Scientist: What surface does this nanobody cover on its target, THO complex subunit 6 (THO6) from Arabidopsis thaliana? Numbering runs sequentially along each chain, without an antibody scheme.

Target: MYGDATNWNEDEYRESILKEREIETRTVFRTAWAPPARISNPDAFVVASSDGTLAFHSLNSLVSQSASFGYSKGQDVMVAEPERVVRAHEGPAYDVKFYGEDEDALLLSCGDDGRVRGWKWREFAESDVSLHLKENHLKPLLELINPQHKGPWGALSPMPEINAMSVDPQSGSVFTAAGDSCAYCWDVESGKIKMTFKGHSDYLHTVVSRSSASQILTGSEDGTARIWDCKTGKCVKVIGSQDKKSRLRVSSMALDGSESWLVCGQGKNLALWNLPASECVQTIPIPAHVQDVMFDEKQILTVGAEPLLRRFDLNGALLSQIHCAPCSVFSISLHPAGVVAVGGYGGIVDVISQFGSHLCTFRSSSL

Starting nanobody: DVQLVESGGGLVQAGGSLRLSCAASGFTFSSYWMYWGRQAPGKGREWVSGISYSGSSTAYASSVKGRFTISRDNAKNTLYLQMNNLKPEDTALYYCARWLSGTYPFDYWGQGTQVTVSS

Computed backbone of the complex, before any changes:
């Protein structure tokens, strides 16, 4: 970068400084492990960021980059080069999911632009054969577009954002949680809405499919979670209070493997529900706002507006607490082997072993 | 109680510009889609523009597209309308409103601020 004064390239230096600032101000909203058993992409995962990009990373490549970075001065967090990056959305990318489990799986993303986009995972992950291009000229195979709504006097709503997705493995349906207070069931092949789930009074943060009962669950800014019959589109249960004085948004939800246990992240609490009994069995206070939850068998993992990954049993006992590099954490992704990826503020991702040790910490490079 | 208070109207020559503001209170501003409407003398109400929660998605009536820009500042609970290249037919009472939710029409609007464009 530097030479004598007559050969110094100010444009390249300025561009490098601007890129560094952009990387450091990003947020990772979601990580997702790619389907297992891919020989060409073992332990691959995808990072969805506030700049609207999806980045594919390989754990093996990250470890190799980390070893080389270890002699670098002054920087606390490695900036990792992804295997592939695409610009998936105008505005933030909020969620990623895989549709299908074989070589023909689709990588789905949703974002602030009110769209779901999908790529063949094989083509996305086949990064360097074609052209060593990190650019987003890989065209999506699929695009689902949220409906705009008409109002009085010719009003047309803005495009509602899509905050979360869920894929029901039994039916193959994709469900979206939208900023228009509705959830939608999509026919992926036709790109058409099959069902609209209307009843919430505020935008949705989360959607979870409950395959065993042909249901979905939604969590909303209105302070409630709702359970919906996928065949009729009707709400069958409302969980929580709609009283404005006491309502706290339901920011995240997860079902255990039996689909009998539901955990809801609601403000600074985890609410644990036994669905067959229709009872809230436990409320676990959390010092910070809950931002994501999931089950690891019968244990609850949670992250929030603090640099901690916490683990609880069903009785509310704290089993472990691991420090995370992002100061605020938005995503937990659990690999079947027990490896956890968390992501959050600063564009930072931590990859944590099944034993709680940090395997790598990095910021994902963007376009 | 919900309140929406518009300001920034006035008299302006054709081709001129104005910036309207709408101060919101009594509700969580960042949780609502917001929009501007207008009513010209002797005419019915007309939608002008709408904006999503984050401001990343906007929509405009064809009569103002390219001339008006809607924006919001969620930290200040304020909605804006930048009006450029004003025409006499833009003369109207301008009001902001909140859209209750995607499939539920707006439920509140302000008293409005008068914009008069002279030729």
């Amino acid at each position: 970068m530097y030479g004598d004064a007559t050969n110094w390239n100010e444009d390249e230096y300025r561009e490098s400084i601007l890129k560094e600032r952009e990387i450091e101000t990003r947020t990772v909203f979601r990580t997702a492990w790619a389907p297992p058993a891919r020989i060409s992409n073992p332990d691959a995962f995808v990072v969805a960021s506030s700049d609207g990009t999806l980045a594919f990373h390989s754990l093996n490549s990250l470890v190799s980059q980390s070893a080389s970075f270890g002699y670098s001065k002054g920087q606390d967090v490695m900036v990792a080069e992804p295997e592939r990056v695409v610009r998936a959305h105008e505005g933030p990318a909020y969620d990623v999911k895989f549709y299908g489990e074989d070589e023909d799986a689709l990588l789905l993303s949703c974002g602030d632009d009110g769209r779901v986009r999908g790529w063949k995972w094989r083509e996305f992950a086949e990064s360097d054969v074609s052209l060593h291009l990190k650019e987003n000229h890989l065209k999506p195979l699929l695009e689902l577009i949220n409906p705009q709504h008409k109002g009085p006097w010719g009003a047309l709503s803005p495009m509602p954002e899509i905050n979360a997705m869920s894929v029901d493995p039994q039916s193959g349906s994709v469900f979206t949680a939208a900023g228009d207070s509705c959830a939608y069931c999509w026919d992926v092949e036709s790109g058409k809405i099959k069902m609209t789930f209307k009843g919430h009074s505020d935008y949705l943060h989360t959607v979870v499919s409950r395959s065993s009962a042909s249901q979905i669950l939604t969590g909303s800014e209105d302070g409630t979670a709702r359970i919906w019959d996928c065949k009729t589109g009707k709400c069958v249960k409302v969980i929580g209070s709609q009283d404005k004085k006491s309502r706290l948004r339901v920011s995240s939800m997860a079902l255990d493997g039996s689909e009998s246990w539901l955990v809801c992240g609601q403000g600074k609490n985890l609410a644990l529900w036994n669905l067959p009994a229709s009872e809230c069995v436990q409320t676990i206070p959390i010092p910070a706002h809950v931002q994501d939850v999931m089950f690891d068998e019968k244990q609850i993992l949670t992250v929030g507006a603090e640099p901690l990954l916490r683990r609880f049993d069903l009785n509310g006992a704290l089993l472990s607490q691991i420090h995370c590099a992002p100061c605020s954490v938005f995503s937990i992704s659990l690999h079947p082997a027990g490896v956890v990826a968390v992501g959050g503020y600063g564009g930072i991702v931590d990859v944590i072993s099944q034993f709680g040790s940090h395997l790598c910490t990095f910021r994902s490079s963007s376009l | 109680d919900v309140q929406l208070v518009e300001s920034g109207g006035g008299l302006v020559q054709a081709g001129g510009s104005l910036r309207l503001s709408c101060a919101a209170s009594g509700f969580t501003f960042s949780s609502y889609w917001m929009y501007w409407g207008r009513q010209a003398p002797g005419k019915g109400r007309e939608w002008v523009s709408g904006i999503s929660y984050s401001g990343s998605s906007t929509a405009y009536a064809s009569s103002v597209k390219g001339r008006f820009t809607i924006s919001r500042d969620n930290a200040k609970n304020t909605l804006y309308l930048q009006m450029n290249n004003l025409k006499p037919e833009d003369t109207a009472l301008y009001y902001c409103a909140r859209w209750l939710s995607g499939t539920y029409p707006f439920d509140y609007w302000g008293q409005g601020t008068q914009v008069t464009v002279s030729s």

Colleague: A patch of strands and loops with mixed polar and nonpolar chemistry. However plausible, all structures and binding effects here are computed, not measured.

Scientist: Take S31R and W33A in CDR1, where the old contacts are unknown because the starting design has no reliable placement. A help, a hindrance, or neither?

Colleague: A slight predicted help, so this variant becomes the parent sequence. Binder Arg31 hydrogen-bonds to and rests against target Tyr203, while binder Ala33 makes no consistent contact. Either the longer reach or the reduced bulk could be responsible.

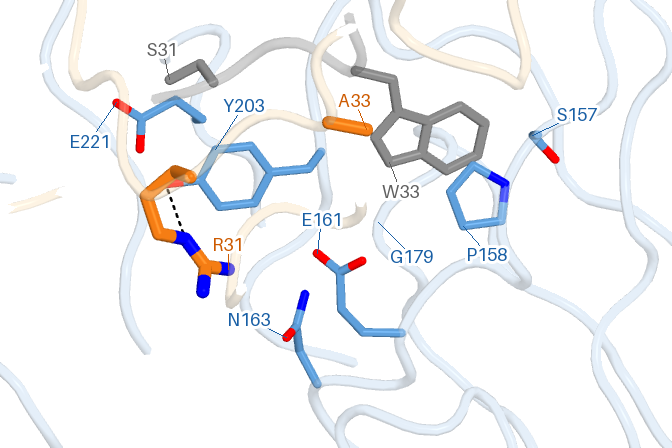
W33A and S31R near target Pro158, Glu161 and Tyr203, with old side chains gray, new ones orange and target residues blue. Only one of the repeated predictions is pictured each time, with dashes for its possible hydrogen bonds; the description keeps to bonds found in a majority of the models.

Scientist: In CDR3, Thr103 grazes target Ser181 and Pro105 grazes target Pro152. Do T103R and P105E improve recognition?

Colleague: No, predicted recognition worsens, and the parent sequence stays. The variant has no dependable pose, so contacts cannot explain why.

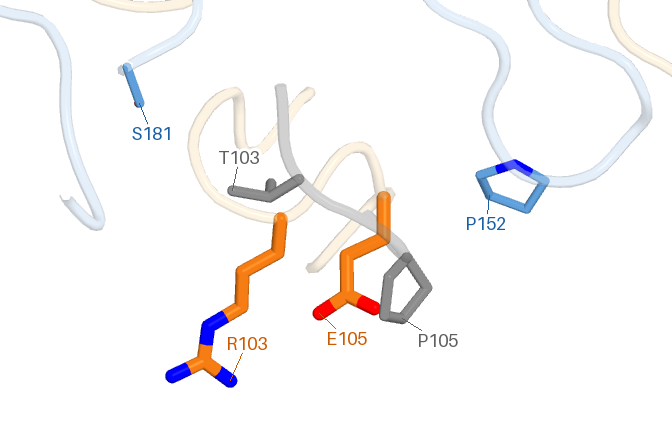
P105E and T103R with target Pro152 and Ser181.

Scientist: R31S replaces the arginine on target Tyr203, and R98K changes a CDR3 residue with no lasting target contact. Is binding impaired?

Colleague: Yes, in the prediction, so neither is kept. No convincing placement emerges. Losing binder Arg31 may matter in this background, but the swaps aren't separated.

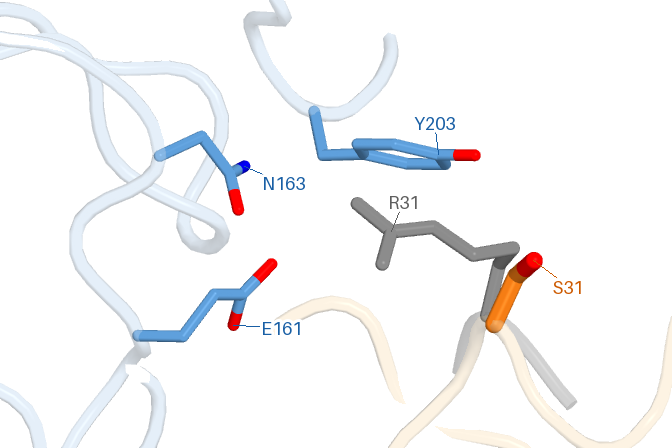
R31S with target Glu161, Asn163 and Tyr203.

Scientist: Pair R31S with Y104H, whose original CDR3 tyrosine lies against target Pro152. In what direction, if any, would binding move?

Colleague: Downward, as modelled, and the parent sequence stands. The pose is again uncertain. The shared R31S is a suspect, though histidine might also fit the proline less well.

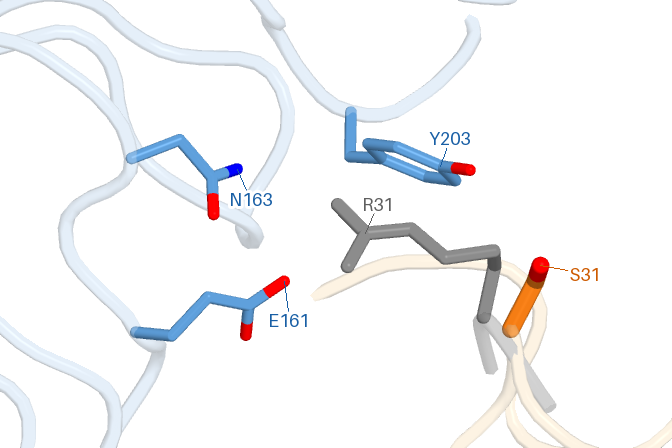
R31S beside target Glu161, Asn163 and Tyr203.

Scientist: Now R31S comes with Y53R. In CDR2, Tyr53 hydrogen-bonds to target Tyr94 and Asp112 and presses against Asp112 and Glu161. What's your verdict?

Colleague: A predicted help, and both enter the parent sequence. Binder Arg53 forms salt bridges with target Asp112 and Glu161 and hydrogen bonds with Tyr94 and Asn163. Binder Ser31 retains the interactions with target Tyr203, although binder Ser52 loosens from target Pro158. A positive side chain between acidic residues is the likeliest explanation, but it isn't tested alone.

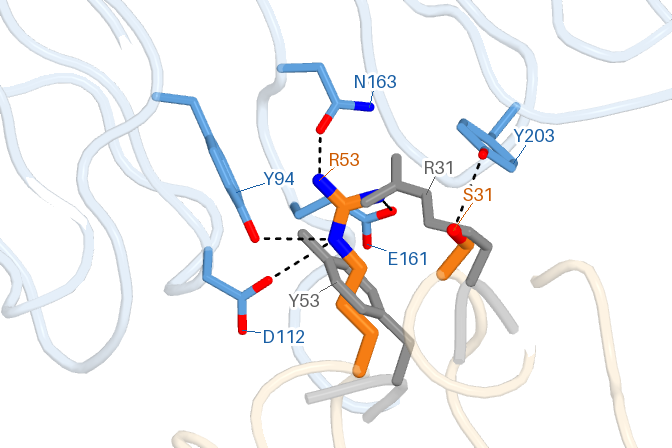
Y53R and R31S with target Tyr94, Asp112, Glu161, Asn163 and Tyr203.

Scientist: R53Y replaces that arginine, and S56R replaces a CDR2 serine hydrogen-bonded to target Asp112. Does recognition improve?

Colleague: No, computed recognition worsens greatly, and both are dropped. There is no trustworthy pose to inspect, but a nearby arginine apparently cannot stand in for binder Arg53.

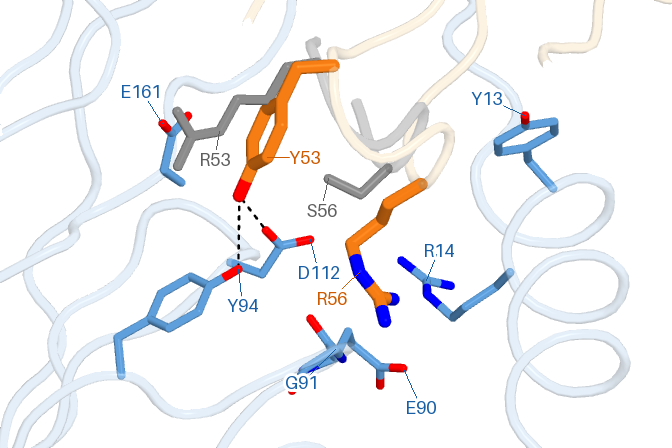
S56R and R53Y with target Glu90, Tyr94, Asp112 and Glu161.

Scientist: Binder Ser31 bonds to target Tyr203, and CDR2's Ser57 brushes target Pro158. Is binding impaired by S31R with S57R?

Colleague: No, predicted binding is roughly preserved, and the parent sequence is unchanged. Binder Arg31 keeps hold of target Tyr203, while binder Arg57 bonds to target Asp113's backbone and lies against Met159. However, they approach target Arg249 and Arg115, respectively, so repulsion may cancel the added contacts.

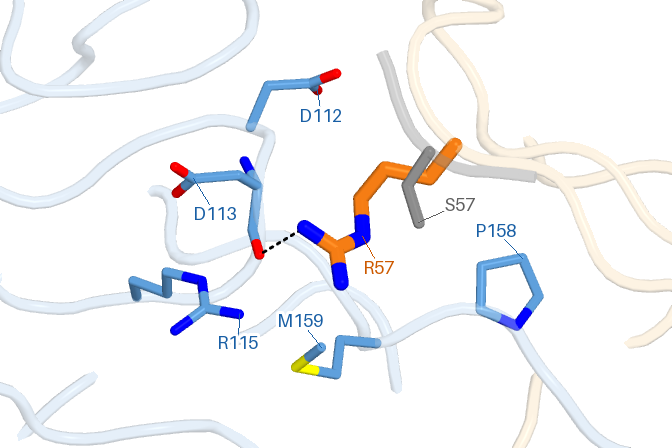
S57R with target Asp113, Arg115, Pro158 and Met159.

Scientist: CDR2's Ser52 only skims target Asp112 and Pro158. Which way would S52K with S57R move binding?

Colleague: Sharply downward, by prediction, so neither carries forward. The nanobody has no settled placement. Perhaps these long, positive side chains crowd a loop that already holds Arg53.

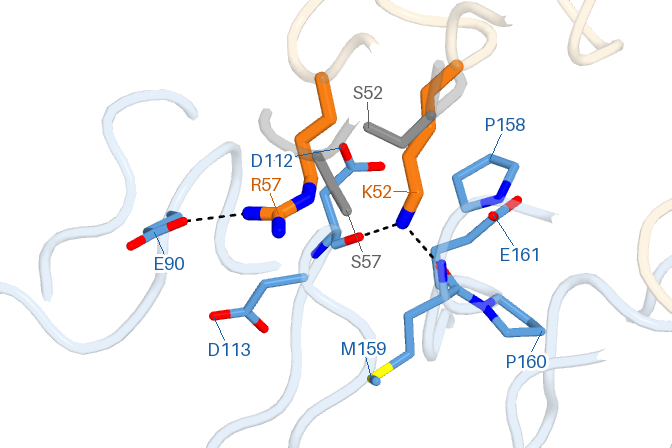
S52K and S57R with target Asp112, Asp113, Pro158 and Glu161.

Scientist: S30R changes a CDR1 serine with no regular partner, while R53Y replaces the arginine bridging target Asp112 and Glu161. Help, hindrance, or neither?

Colleague: A large predicted hindrance, and the parent sequence stays. No pose is reliable, but the result again suggests that where the positive charge sits matters.

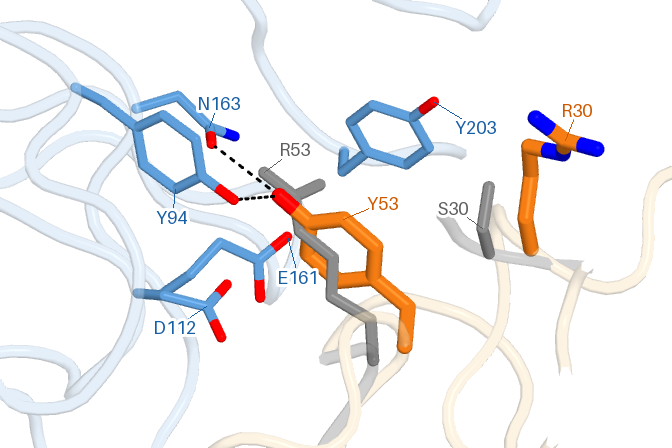
R53Y and S30R with target Tyr94, Asp112, Glu161 and Tyr203.

Scientist: Consider S31R, R53Y and T103E. The serine contacts target Tyr203, the arginine meets the acidic pair, and the threonine now has no stable contact. Is recognition improved?

Colleague: No, it is expected to be far worse, and the variant is set aside without a credible pose. Every variant restoring binder Tyr53 falls steeply, which points to Arg53's importance, although each includes other swaps.

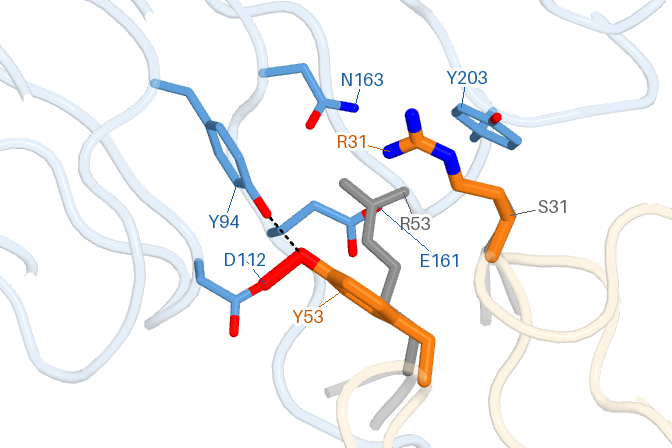
R53Y and S31R with target Tyr94, Asp112, Glu161 and Tyr203.

Scientist: Next come S31K, A59Y, S101R and P105T. Binder Ser31 contacts target Tyr203, and CDR2's Ala59 grazes target Leu156. In CDR3, Ser101 rests on target His149 and Pro105 brushes target Pro152. Is binding impaired?

Colleague: Not at all; predicted binding is enhanced, and all four join the parent sequence. The pose shifts. Binder Arg101 forms a salt bridge with target Glu161 and leans on Tyr203. Binder Tyr59 covers target Pro158 and hydrogen-bonds to Met159's backbone, while binder Thr105 sits against target Pro152.

In CDR1, Lys31 has no steady partner and Tyr32 loses target Asp202 and Tyr203, but binder Ala33 and Tyr35 gain contacts along target Ala155, Leu156 and Pro158. Better charge pairing and closer packing probably outweigh the losses, though no single swap can take the credit.

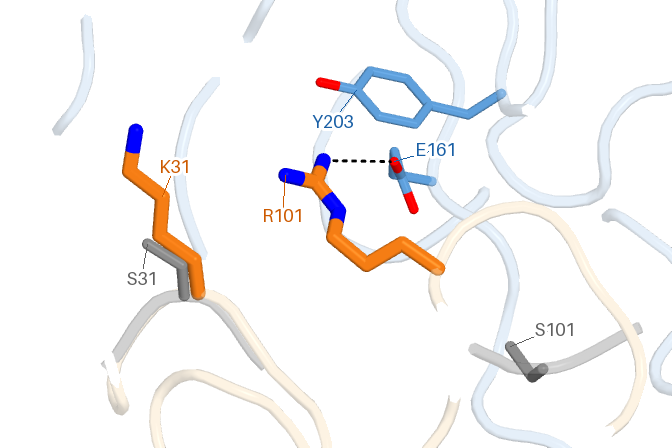
S101R and S31K with target Glu161 and Tyr203, the old binder laid onto the new pose.

Scientist: Binder Ala33 now rests on target Pro158. In what direction would A33H move binding?

Colleague: Modelled binding stays about level, so alanine remains. The histidine touches the same proline. Contacts appear elsewhere, including binder Ser56 with target Glu90, but others vanish, including binder Arg53's bridge to target Glu161. These changes may balance.

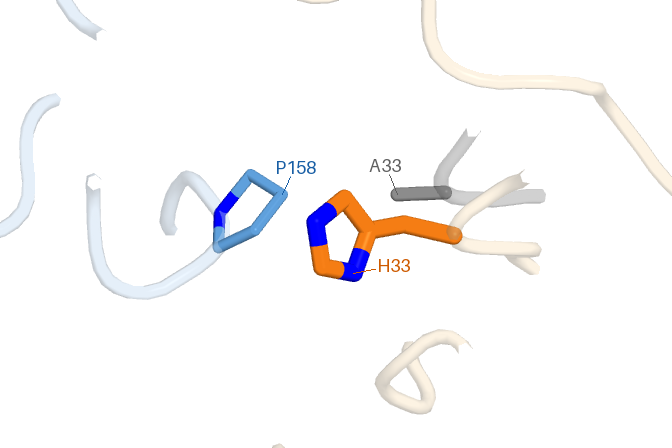
A33H with target Pro158.

Scientist: In this parent sequence, Ser52 and Ser57 have no persistent target contacts. What's your verdict on S52K with S57R here?

Colleague: A predicted hindrance, so both are rejected. Binder Lys52 bridges to target Asp112 and Glu161, and binder Arg57 bonds to target Asp113's backbone near Arg115. Meanwhile, binder Arg53 loses its bridge to target Asp112, and binder Arg101 its bridge to target Glu161. The lysine seems to compete for acids that already have partners.

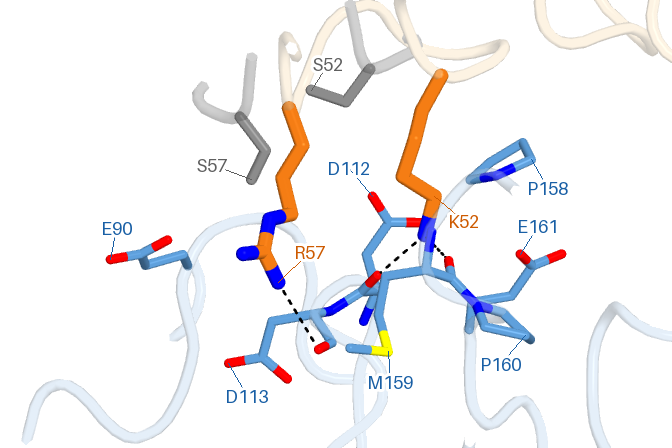
S52K and S57R beside target Asp112, Asp113, Met159 and Glu161.

Scientist: Does S57R alone, replacing that unengaged serine, improve recognition?

Colleague: No, predicted recognition is essentially unaffected, and the parent sequence stays. Binder Arg57 forms a salt bridge with target Asp112, and binder Tyr104 gains hydrogen bonds, but binder Arg53 loses its bridge to target Glu161. That looks like an even trade, and it implicates S52K in the pair's decline, at least alongside S57R.

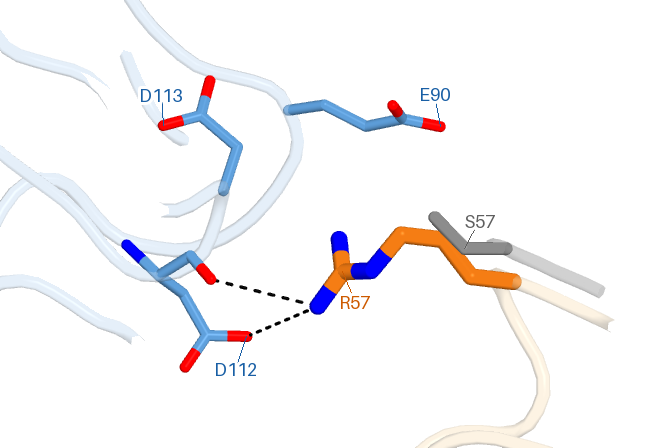
S57R with target Glu90, Asp112 and Asp113.

Scientist: Which design is best overall?

Colleague: The one carrying S31K, W33A, Y53R, A59Y, S101R and P105T. Its predicted binding is far better than the starting design's, with moderate confidence in the interface.

Its sequence: DVQLVESGGGLVQAGGSLRLSCAASGFTFSKYAMYWGRQAPGKGREWVSGISRSGSSTYYASSVKGRFTISRDNAKNTLYLQMNNLKPEDTALYYCARWLRGTYTFDYWGQGTQVTVSS

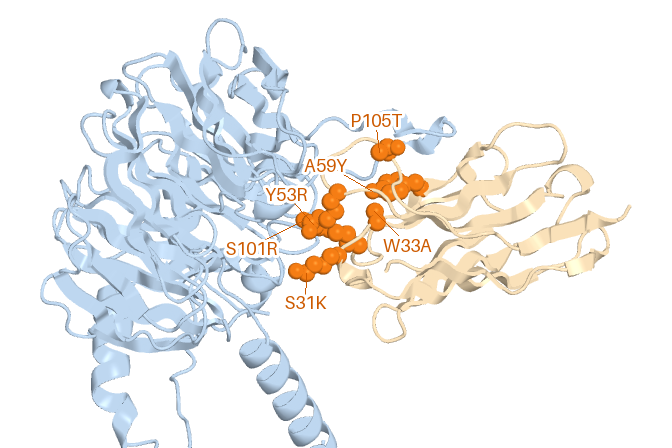
The whole final complex, with the target pale blue, the binder pale orange and side chains that differ from the start as orange spheres.

Scientist: So what does this target want from a binder?

Colleague: The predictions favor precisely placed positive charge: binder Arg53 between target Asp112 and Glu161, and binder Arg101 by target Glu161 and Tyr203.

They also favor largely aromatic packing from target Pro152 to Pro158. The binder's Tyr35, Tyr59 and Trp99 meet target Pro158, while its Phe106 and framework Arg45, Trp47, Tyr95 and Trp109 surround target Trp153. Binder Thr105 lies on target Pro152, and the backbone of binder Gly102 bonds to target Gly179 and Ser181. Binder position 33 accepts alanine or histidine.

They argue against returning binder position 53 to tyrosine, combining T103R with P105E, or crowding CDR2 with Lys52 and Arg57. New salt bridges bring no expected gain here when they displace existing ones.